Designing a nanobody against the phosphocarrier protein HPr

The target was the bacterial phosphocarrier protein HPr: MVETTVTVRHEVGLHARPAAIFVKTAQGFDSSITLTNLTRGSDPVDAKSIIAVFKIAIAKDHEVRIQADGPDEEAALQSLKGLIESNFGE

The starting nanobody, numbered sequentially along its chain, was this: QVQLVESGGGLVQAGGSLRLSCAASGIILSELVSAWYRQDPGKQRALVARIFPLDVTDYDDSVKGRFTISRDNAKNTVHLQMNSLKPEDTAVYYCNAEDDFDDPEYWGQGTQVTVSS

Co-folded model of the target and the binder:
């Protein structure tokens, strides 16, 4: 199991289009992946569920924790962290 | 001002099809989460289908394989293609869109779908 923290800088946070890109990316990995909104103090949610990610209400400048556990956990973590750090390609 | 206007409801025989449309003004649906809900008399609205940017979709189990949500970005319109309709699909259908986590949600006026046996 690996984890990292990263700050979401997108103007709308992890909402709508950024959330869809993030979830689709997470679904491409075999590992179990959770996402936590550290700024709001959410419980961890399944990062492969668009509804679950939507419900933890990640806004601009919120810090989040990504946890990955599985055969591709390091690739999953680096890919998702990179997606957030590249502002979802925007 | 934001407006969502539904159309395409009506009366149809069981096994038939309808295509609902939701035209938006004052917001850009391609950047938002859009949904169709249904409401039975005396009940809360229930999710039927949802579409996210990049065509990520989610459906209630009761409509999977029969209904398809889609978005026409050029016309700023979301559609619900309803195939293999059953009498239990009879309800008022509402278009919904969200542009922020906390608020606001936008709702259309609703369109009646009635499926006769």
């Amino acid at each position: 199991m690996v984890e990292t923290t990263v700050t979401v800088r997108h103007e709308v946070g992890l909402h709508a289009r950024p959330a869809a890109i993030f979830v689709k990316t997470a679904q491409g990995f075999d590992s179990s992946i959770t996402l936590t909104n550290l700024t709001r103090g959410s419980d961890p949610v399944d990062a492969k569920s668009i509804i679950a990610v939507f419900k933890i209400a990640i806004a601009k400048d919120h810090e989040v924790r990504i946890q990955a556990d599985g055969p591709d956990e390091e690739a999953a973590l680096q890919s998702l962290k990179g997606l957030i750090e590249s502002n979802f390609g925007e | 001002q934001v407006q969502l206007v539904e159309s395409g409801g009506g009366l149809v025989q069981a096994g038939g099809s309808l295509r609902l449309s939701c035209a938006a003004s004052g917001i850009i649906l391609s950047e938002l989460v859009s949904a169709w809900y249904r409401q039975d008399p005396g009940k809360q609205r229930a999710l039927v289908a949802r579409i996210f940017p990049l065509d990520v979709t989610d459906y209630d189990d009761s409509v999977k394989g029969r209904f398809t949500i889609s978005r026409d970005n050029a016309k700023n319109t979301v559609h619900l293609q309803m195939n293999s309709l059953k009498p239990e699909d009879t309800a008022v259908y509402y278009c919904n869109a969200e542009d922020d986590f906390d608020d606001p949600e936008y709702w259309g006026q609703g369109t009646q779908v009635t499926v006769s046996s």

All the structures here were computed, so every effect on binding is a prediction rather than a measurement.

Design 1. What F52W+F101Y+P104I did, basically, was leave predicted binding about where it was. The starting nanobody had no reliable placement on HPr, so we had no old contacts to compare. In the variant, W52 in CDR2 lay against the target's I51 and F54. In CDR3, Y101 only grazed the target's E11 and V12, and I104 made no lasting contact. The starting sequence remained our baseline, the best design so far.

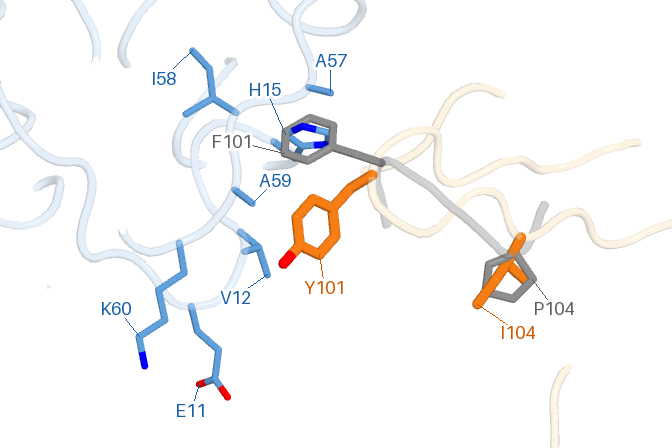
F101Y and P104I near the target's E11, V12 and H15, with old side chains gray, new ones orange and target residues blue. Dashes in these pictures mark polar contacts in a single prediction; the text counts only contacts that most of the models share.

Design 2. Should the binder carry F52W+V56L+E98F, the prediction went, its affinity would rise sharply. It now had a defined place on the target's helices. W52 rested on HPr's I50 and F54, while its CDR2 neighbor L56 reached A20, V23, K24 and I50. In CDR3, F98 also met the target's F54. That surface is largely nonpolar, so larger hydrophobic side chains plausibly suited it. Design 1 also had W52, which suggests that tryptophan needed help, though we could not divide the credit. All three edits went into the baseline.

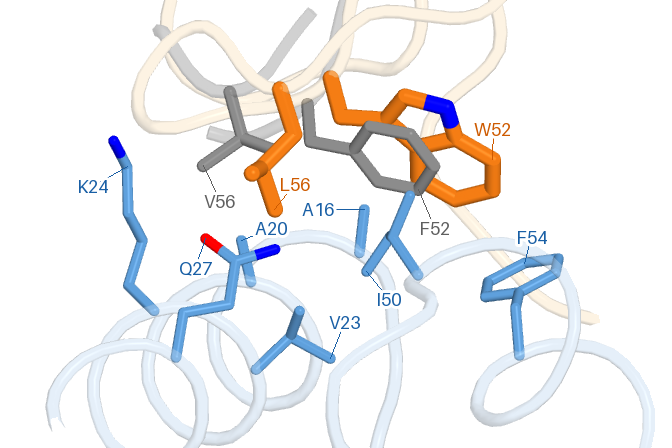
V56L and F52W with the target's A20, V23, K24, I50 and F54.

Design 3. With S30G+D100N+F101L, the binder was predicted to hold the target about as firmly. Position 30 in CDR1 made no persistent contact as either serine or glycine. In CDR3, N100 leaned on HPr's H15 as D100 had, hinting that the charge was dispensable at this stage. Position 101 traded the target's A57 for F54, one nonpolar partner for another. We kept the baseline.

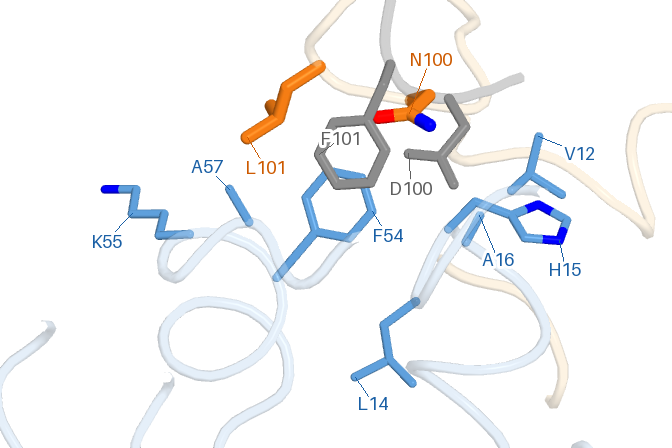
D100N and F101L beside the target's H15, F54 and A57.

Design 4. Predicted affinity for the P53S+L56Y+D99L variant went down steeply, and the binder could no longer be placed reliably. In the baseline, P53 in CDR2 had sat against HPr's A16, R17 and A20, L56 had covered the patch around V23 and I50, and D99 had just brushed H15 and A16. Serine may have loosened a loop that proline held in shape, or tyrosine may have been too bulky for the leucine's site. None of the edits was kept.

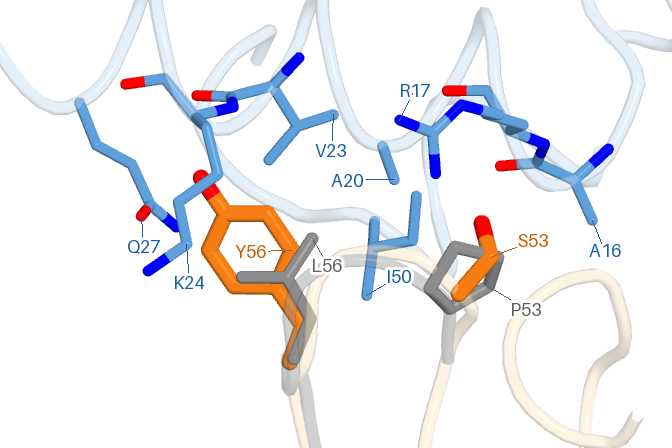
L56Y and P53S laid onto the earlier design's pose, with the target's A16, R17, A20, V23 and I50.

Design 5. Relative to the baseline, F101Y+D102S+P104I was predicted to bind better. Where F101 had touched HPr's A57, Y101 lay on V12 in a target loop, and the binder's D100 picked up A16. Meanwhile L56 let go of the target's K24, and F98 of its F54. Positions 102 and 104 had no stable contact before or after, so any contribution was presumably indirect, perhaps through the shape of CDR3. Two of these edits had brought no gain in design 1, so context may have mattered. This became the baseline.

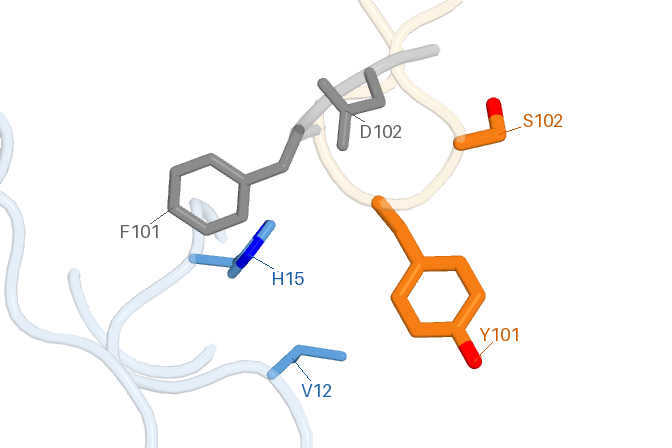
F101Y and D102S near the target's V12 and H15, with the old binder laid onto the new pose.

Design 6. What P53A+L54R+Y101F did, basically, was cut predicted binding severely, leaving no dependable pose. P53 had touched HPr's A16 and R17, and Y101 its V12. The binder's L54, in CDR2, had covered the target's A20 and I21 and made a backbone hydrogen bond to K24. Arginine there would bring a positive charge to a nonpolar spot flanked by the target's R17 and K24. That is one plausible cause, and losing the proline is another. The baseline stood.

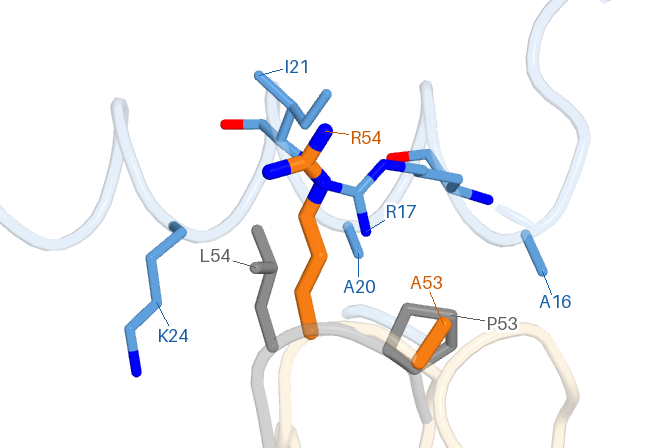
L54R and P53A laid onto the earlier design's pose, facing the target's A16, R17, A20, I21 and K24.

Design 7. Should the binder carry L54W+L56M, its affinity was expected to fall a long way. Again no trustworthy pose emerged. The two leucines had shared HPr's A20, with L54 extending to I21 and L56 to V23 and I50. Both replacements were hydrophobic, so greasiness alone was apparently not enough. Tryptophan is much bulkier and methionine more flexible, and either might have spoiled the fit. We stayed with design 5.

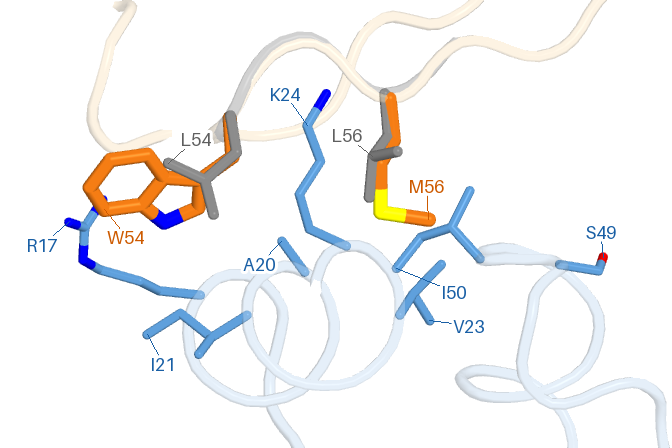
L54W and L56M laid onto the earlier design's pose, against the target's A20, I21, V23 and I50.

Design 8. With L54V+L56I, the modelled binder held the target less firmly. V54 kept HPr's A20 and I21 and the backbone hydrogen bond, and its contacts now included packing against K24. I56 kept A20 and I50 but exchanged V23 for K24. With so much preserved, the contacts did not clearly explain the decline. Both new side chains branch next to the backbone, which may suit this loop less well than leucine does. Neither was carried forward.

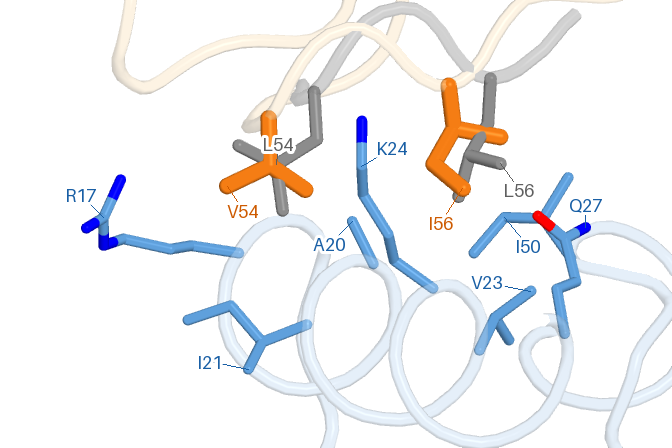
L56I and L54V with the target's A20, I21, V23, K24 and I50.

Design 9. Predicted affinity for the E31Y+L54V+Y101I variant went down. E31 in CDR1 had formed a salt bridge with HPr's R17, and the uncharged tyrosine found no lasting partner. V54 made the same contacts as in design 8, while position 101 shifted from the target's V12 to H15. The lost charge pair was an obvious suspect, but valine had now appeared in two weaker designs and could share the blame. The baseline was unchanged.

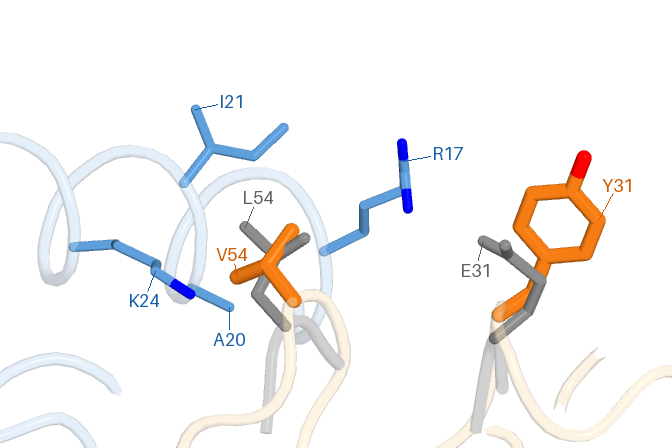
L54V and E31Y beside the target's R17, A20, I21 and K24.

Design 10. Relative to the baseline, W52L+Y101F was expected to bind far worse, and its placement became uncertain. W52 had spanned HPr's A16, I50 and F54, a surface that leucine's smaller side chain would struggle to cover. Y101, which had rested on the target's V12, lost only its hydroxyl. Since phenylalanine at 101 had allowed a pose in design 2, the missing tryptophan seemed the likelier cause. We dropped both edits.

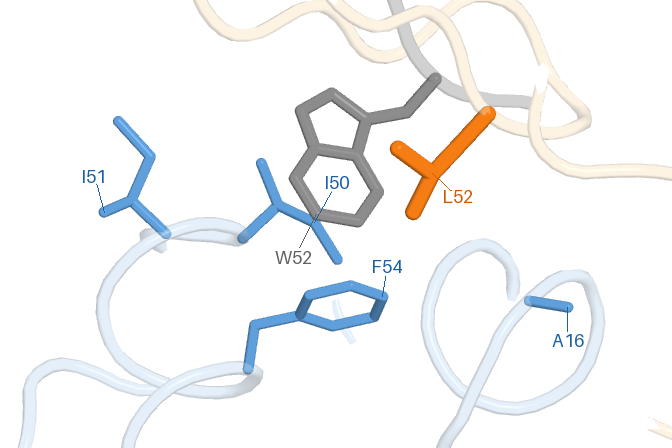
W52L with the target's A16, I50, I51 and F54.

Design 11. What E31D+V33I did, basically, was boost predicted binding. Both positions lie in CDR1. The shorter D31 preserved the salt bridge to HPr's R17. V33 had scarcely reached the target's A16, whereas I33, one carbon larger, settled against both A16 and F54, as though filling a small nonpolar gap. The binder's L56 also regained the target's K24. Both edits joined the baseline.

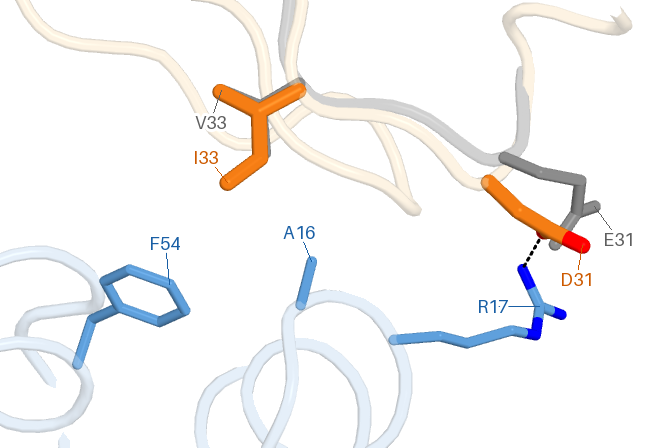
E31D and V33I with the target's A16, R17 and F54.

Design 12. Should the binder carry W52I+P53F+L56Q, its computed affinity would drop heavily. No convincing pose survived these changes to CDR2. W52 had lain on HPr's I50 and F54, P53 on A16 and R17, and L56 on A20, V23, K24 and I50. The edits removed a broad ring, swapped a compact proline for a bulky aromatic, and set a polar amide on a mostly nonpolar patch. Any of them could have done the damage, and design 11 remained the baseline.

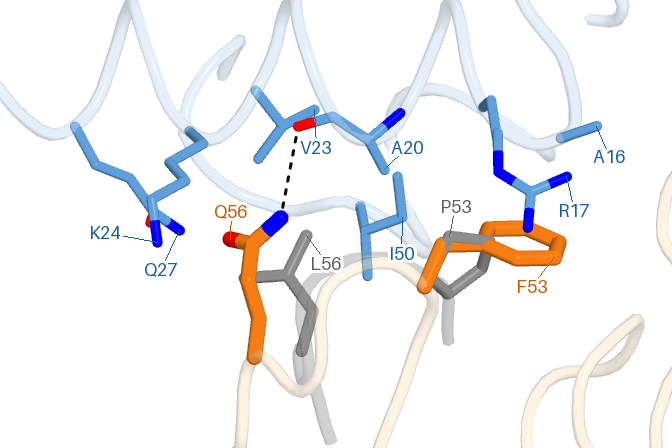
L56Q and P53F near the target's A16, R17, A20, V23 and I50.

Design 13. With L56F+D58S+Y101R, the binder was predicted to hold the target much less firmly. F56 kept the leucine's partners and added HPr's Q27, so touching more of the target was no guarantee of a better design. S58 in CDR2 met the target's I51 as D58 had. Y101 had been lying on the target's V12 and H15, but R101 only skimmed V12, and the binder's D100 lost the target's F54. Perhaps the larger ring at 56 nudged the binder and disturbed CDR3. We retained the baseline.

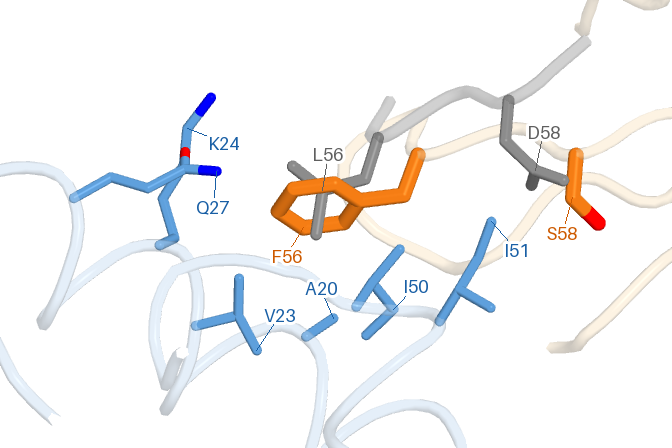
L56F and D58S with the target's V23, K24, Q27, I50 and I51.

Design 14. Predicted affinity for the L54S+D100S variant fell a great deal, and the model could not settle on a pose. The binder's L54 had covered HPr's A20, I21 and K24. D100 had nestled against the target's H15, A16 and F54 and hydrogen-bonded to the backbone of A16. Serine offers little nonpolar surface in place of leucine, and it may be too short to reproduce the aspartate's bond. The two effects could not be separated, and neither edit was kept.

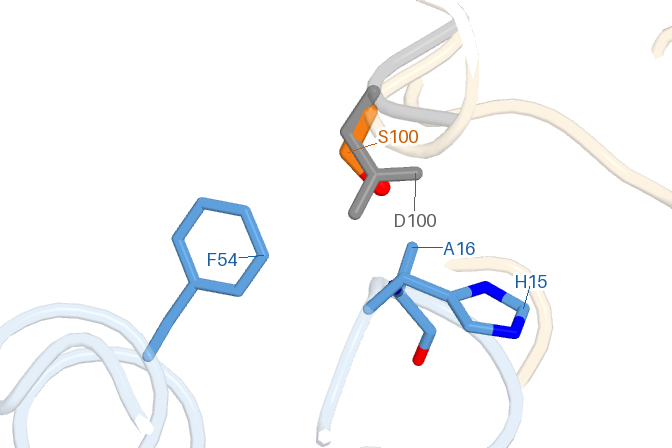
D100S laid onto the earlier design's pose, beside the target's H15, A16 and F54.

Design 15. Relative to the baseline, P53I+Y101L was predicted to bind worse. I53 kept HPr's A16 and R17 and added A20, while L101 kept V12 and traded H15 for A16. Elsewhere, though, the binder's I33 lost the target's A16 and F54, and D100 lost H15. One reading is that the new side chains crowded the area around A16 and displaced their neighbors. The baseline did not move.

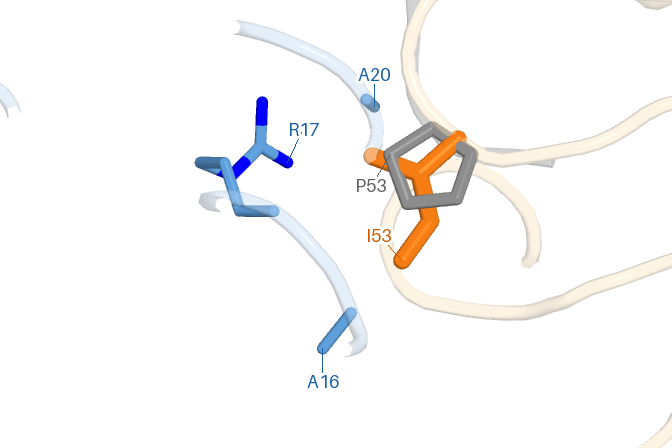
P53I against the target's A16, R17 and A20.

Design 16. What S30I+W52F did, basically, was reduce predicted binding by a wide margin. S30 had only brushed HPr's R17, and I30 made no consistent contact. F52 touched the target's I50 and F54 just as W52 had, so the identity of the partners did not explain so large a fall. Tryptophan's broader ring may have covered them more fully, which would fit designs 10 and 12, although an indirect effect of I30 remained possible. We carried neither edit forward.

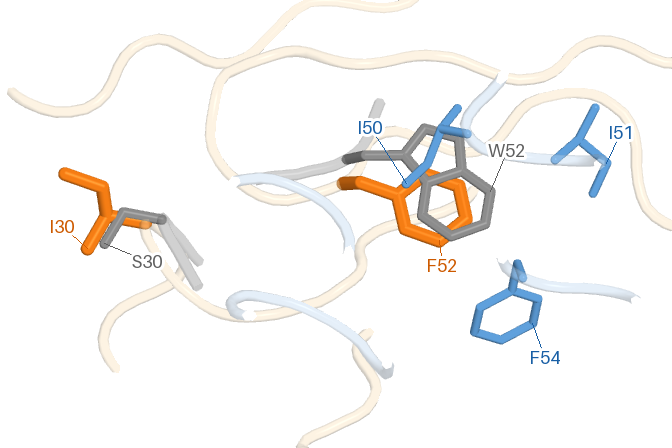
W52F and S30I, with the target's I50, I51 and F54.

Design 17. Should the binder carry D31E+Y101R, its affinity was expected to hold roughly steady. E31 maintained the salt bridge with HPr's R17, and R101 lay along V12 and H15 as the tyrosine had. Either acid therefore seemed to serve at 31, pointing to V33I as the likelier source of the gain in design 11. Arginine's acceptance here also shifted suspicion in design 13 toward L56F or D58S. The baseline stayed in place.

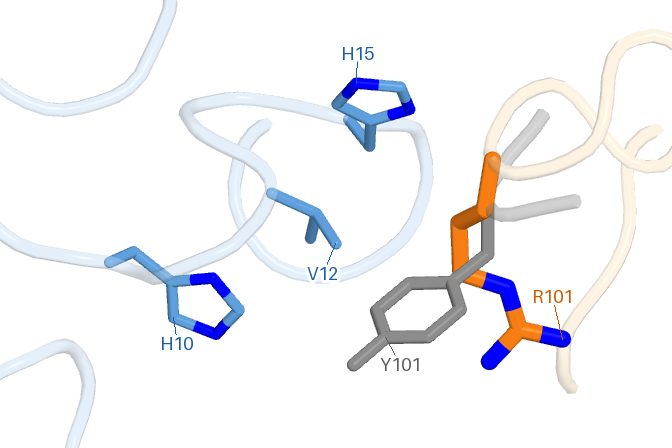
Y101R beside the target's H10, V12 and H15.

The best overall was design 11, carrying E31D+V33I+F52W+V56L+E98F+F101Y+D102S+P104I. It was predicted to bind far better than the starting nanobody, with moderate confidence in the modelled interface.

Its sequence was: QVQLVESGGGLVQAGGSLRLSCAASGIILSDLISAWYRQDPGKQRALVARIWPLDLTDYDDSVKGRFTISRDNAKNTVHLQMNSLKPEDTAVYYCNAFDDYSDIEYWGQGTQVTVSS

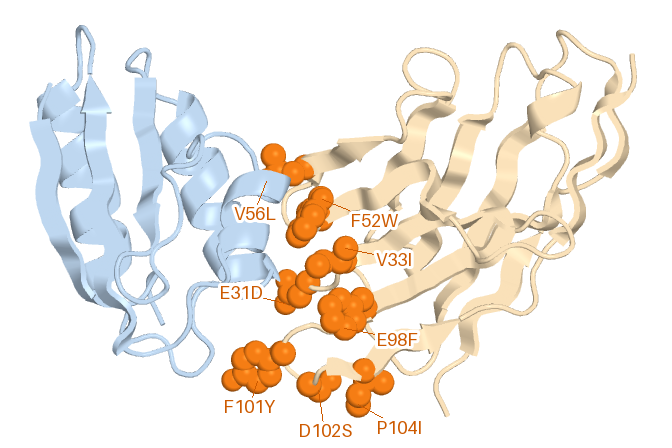
The whole final complex, with HPr pale blue, the binder pale orange and side chains that differ from the start shown as orange spheres.

So what did HPr want from a binder? The predictions favored a closely fitted, nonpolar CDR2 against its helices: tryptophan at 52 over the target's I50 and F54, proline at 53 against A16 and R17, and leucines at 54 and 56 across A20, I21, V23, K24 and I50. D58 sat beside the target's I51, though its role was never isolated. In CDR1 they favored an acid at 31 to pair with the target's R17, and isoleucine at 33 against A16 and F54. In CDR3, aspartate at 100 bonded to the backbone of the target's A16, with asparagine tolerated in an earlier baseline. Position 101 seemed more forgiving, with tyrosine or arginine lying along the target's V12 and H15.

The predictions argued against shrinking W52, replacing P53, removing the acid at 31, or putting serine at 100. They also disfavored every substitute tried for the two leucines, whether bulky, polar or closely similar. Because edits always came in groups, these preferences are inferences, but they suggest that shape mattered on this surface as much as hydrophobicity.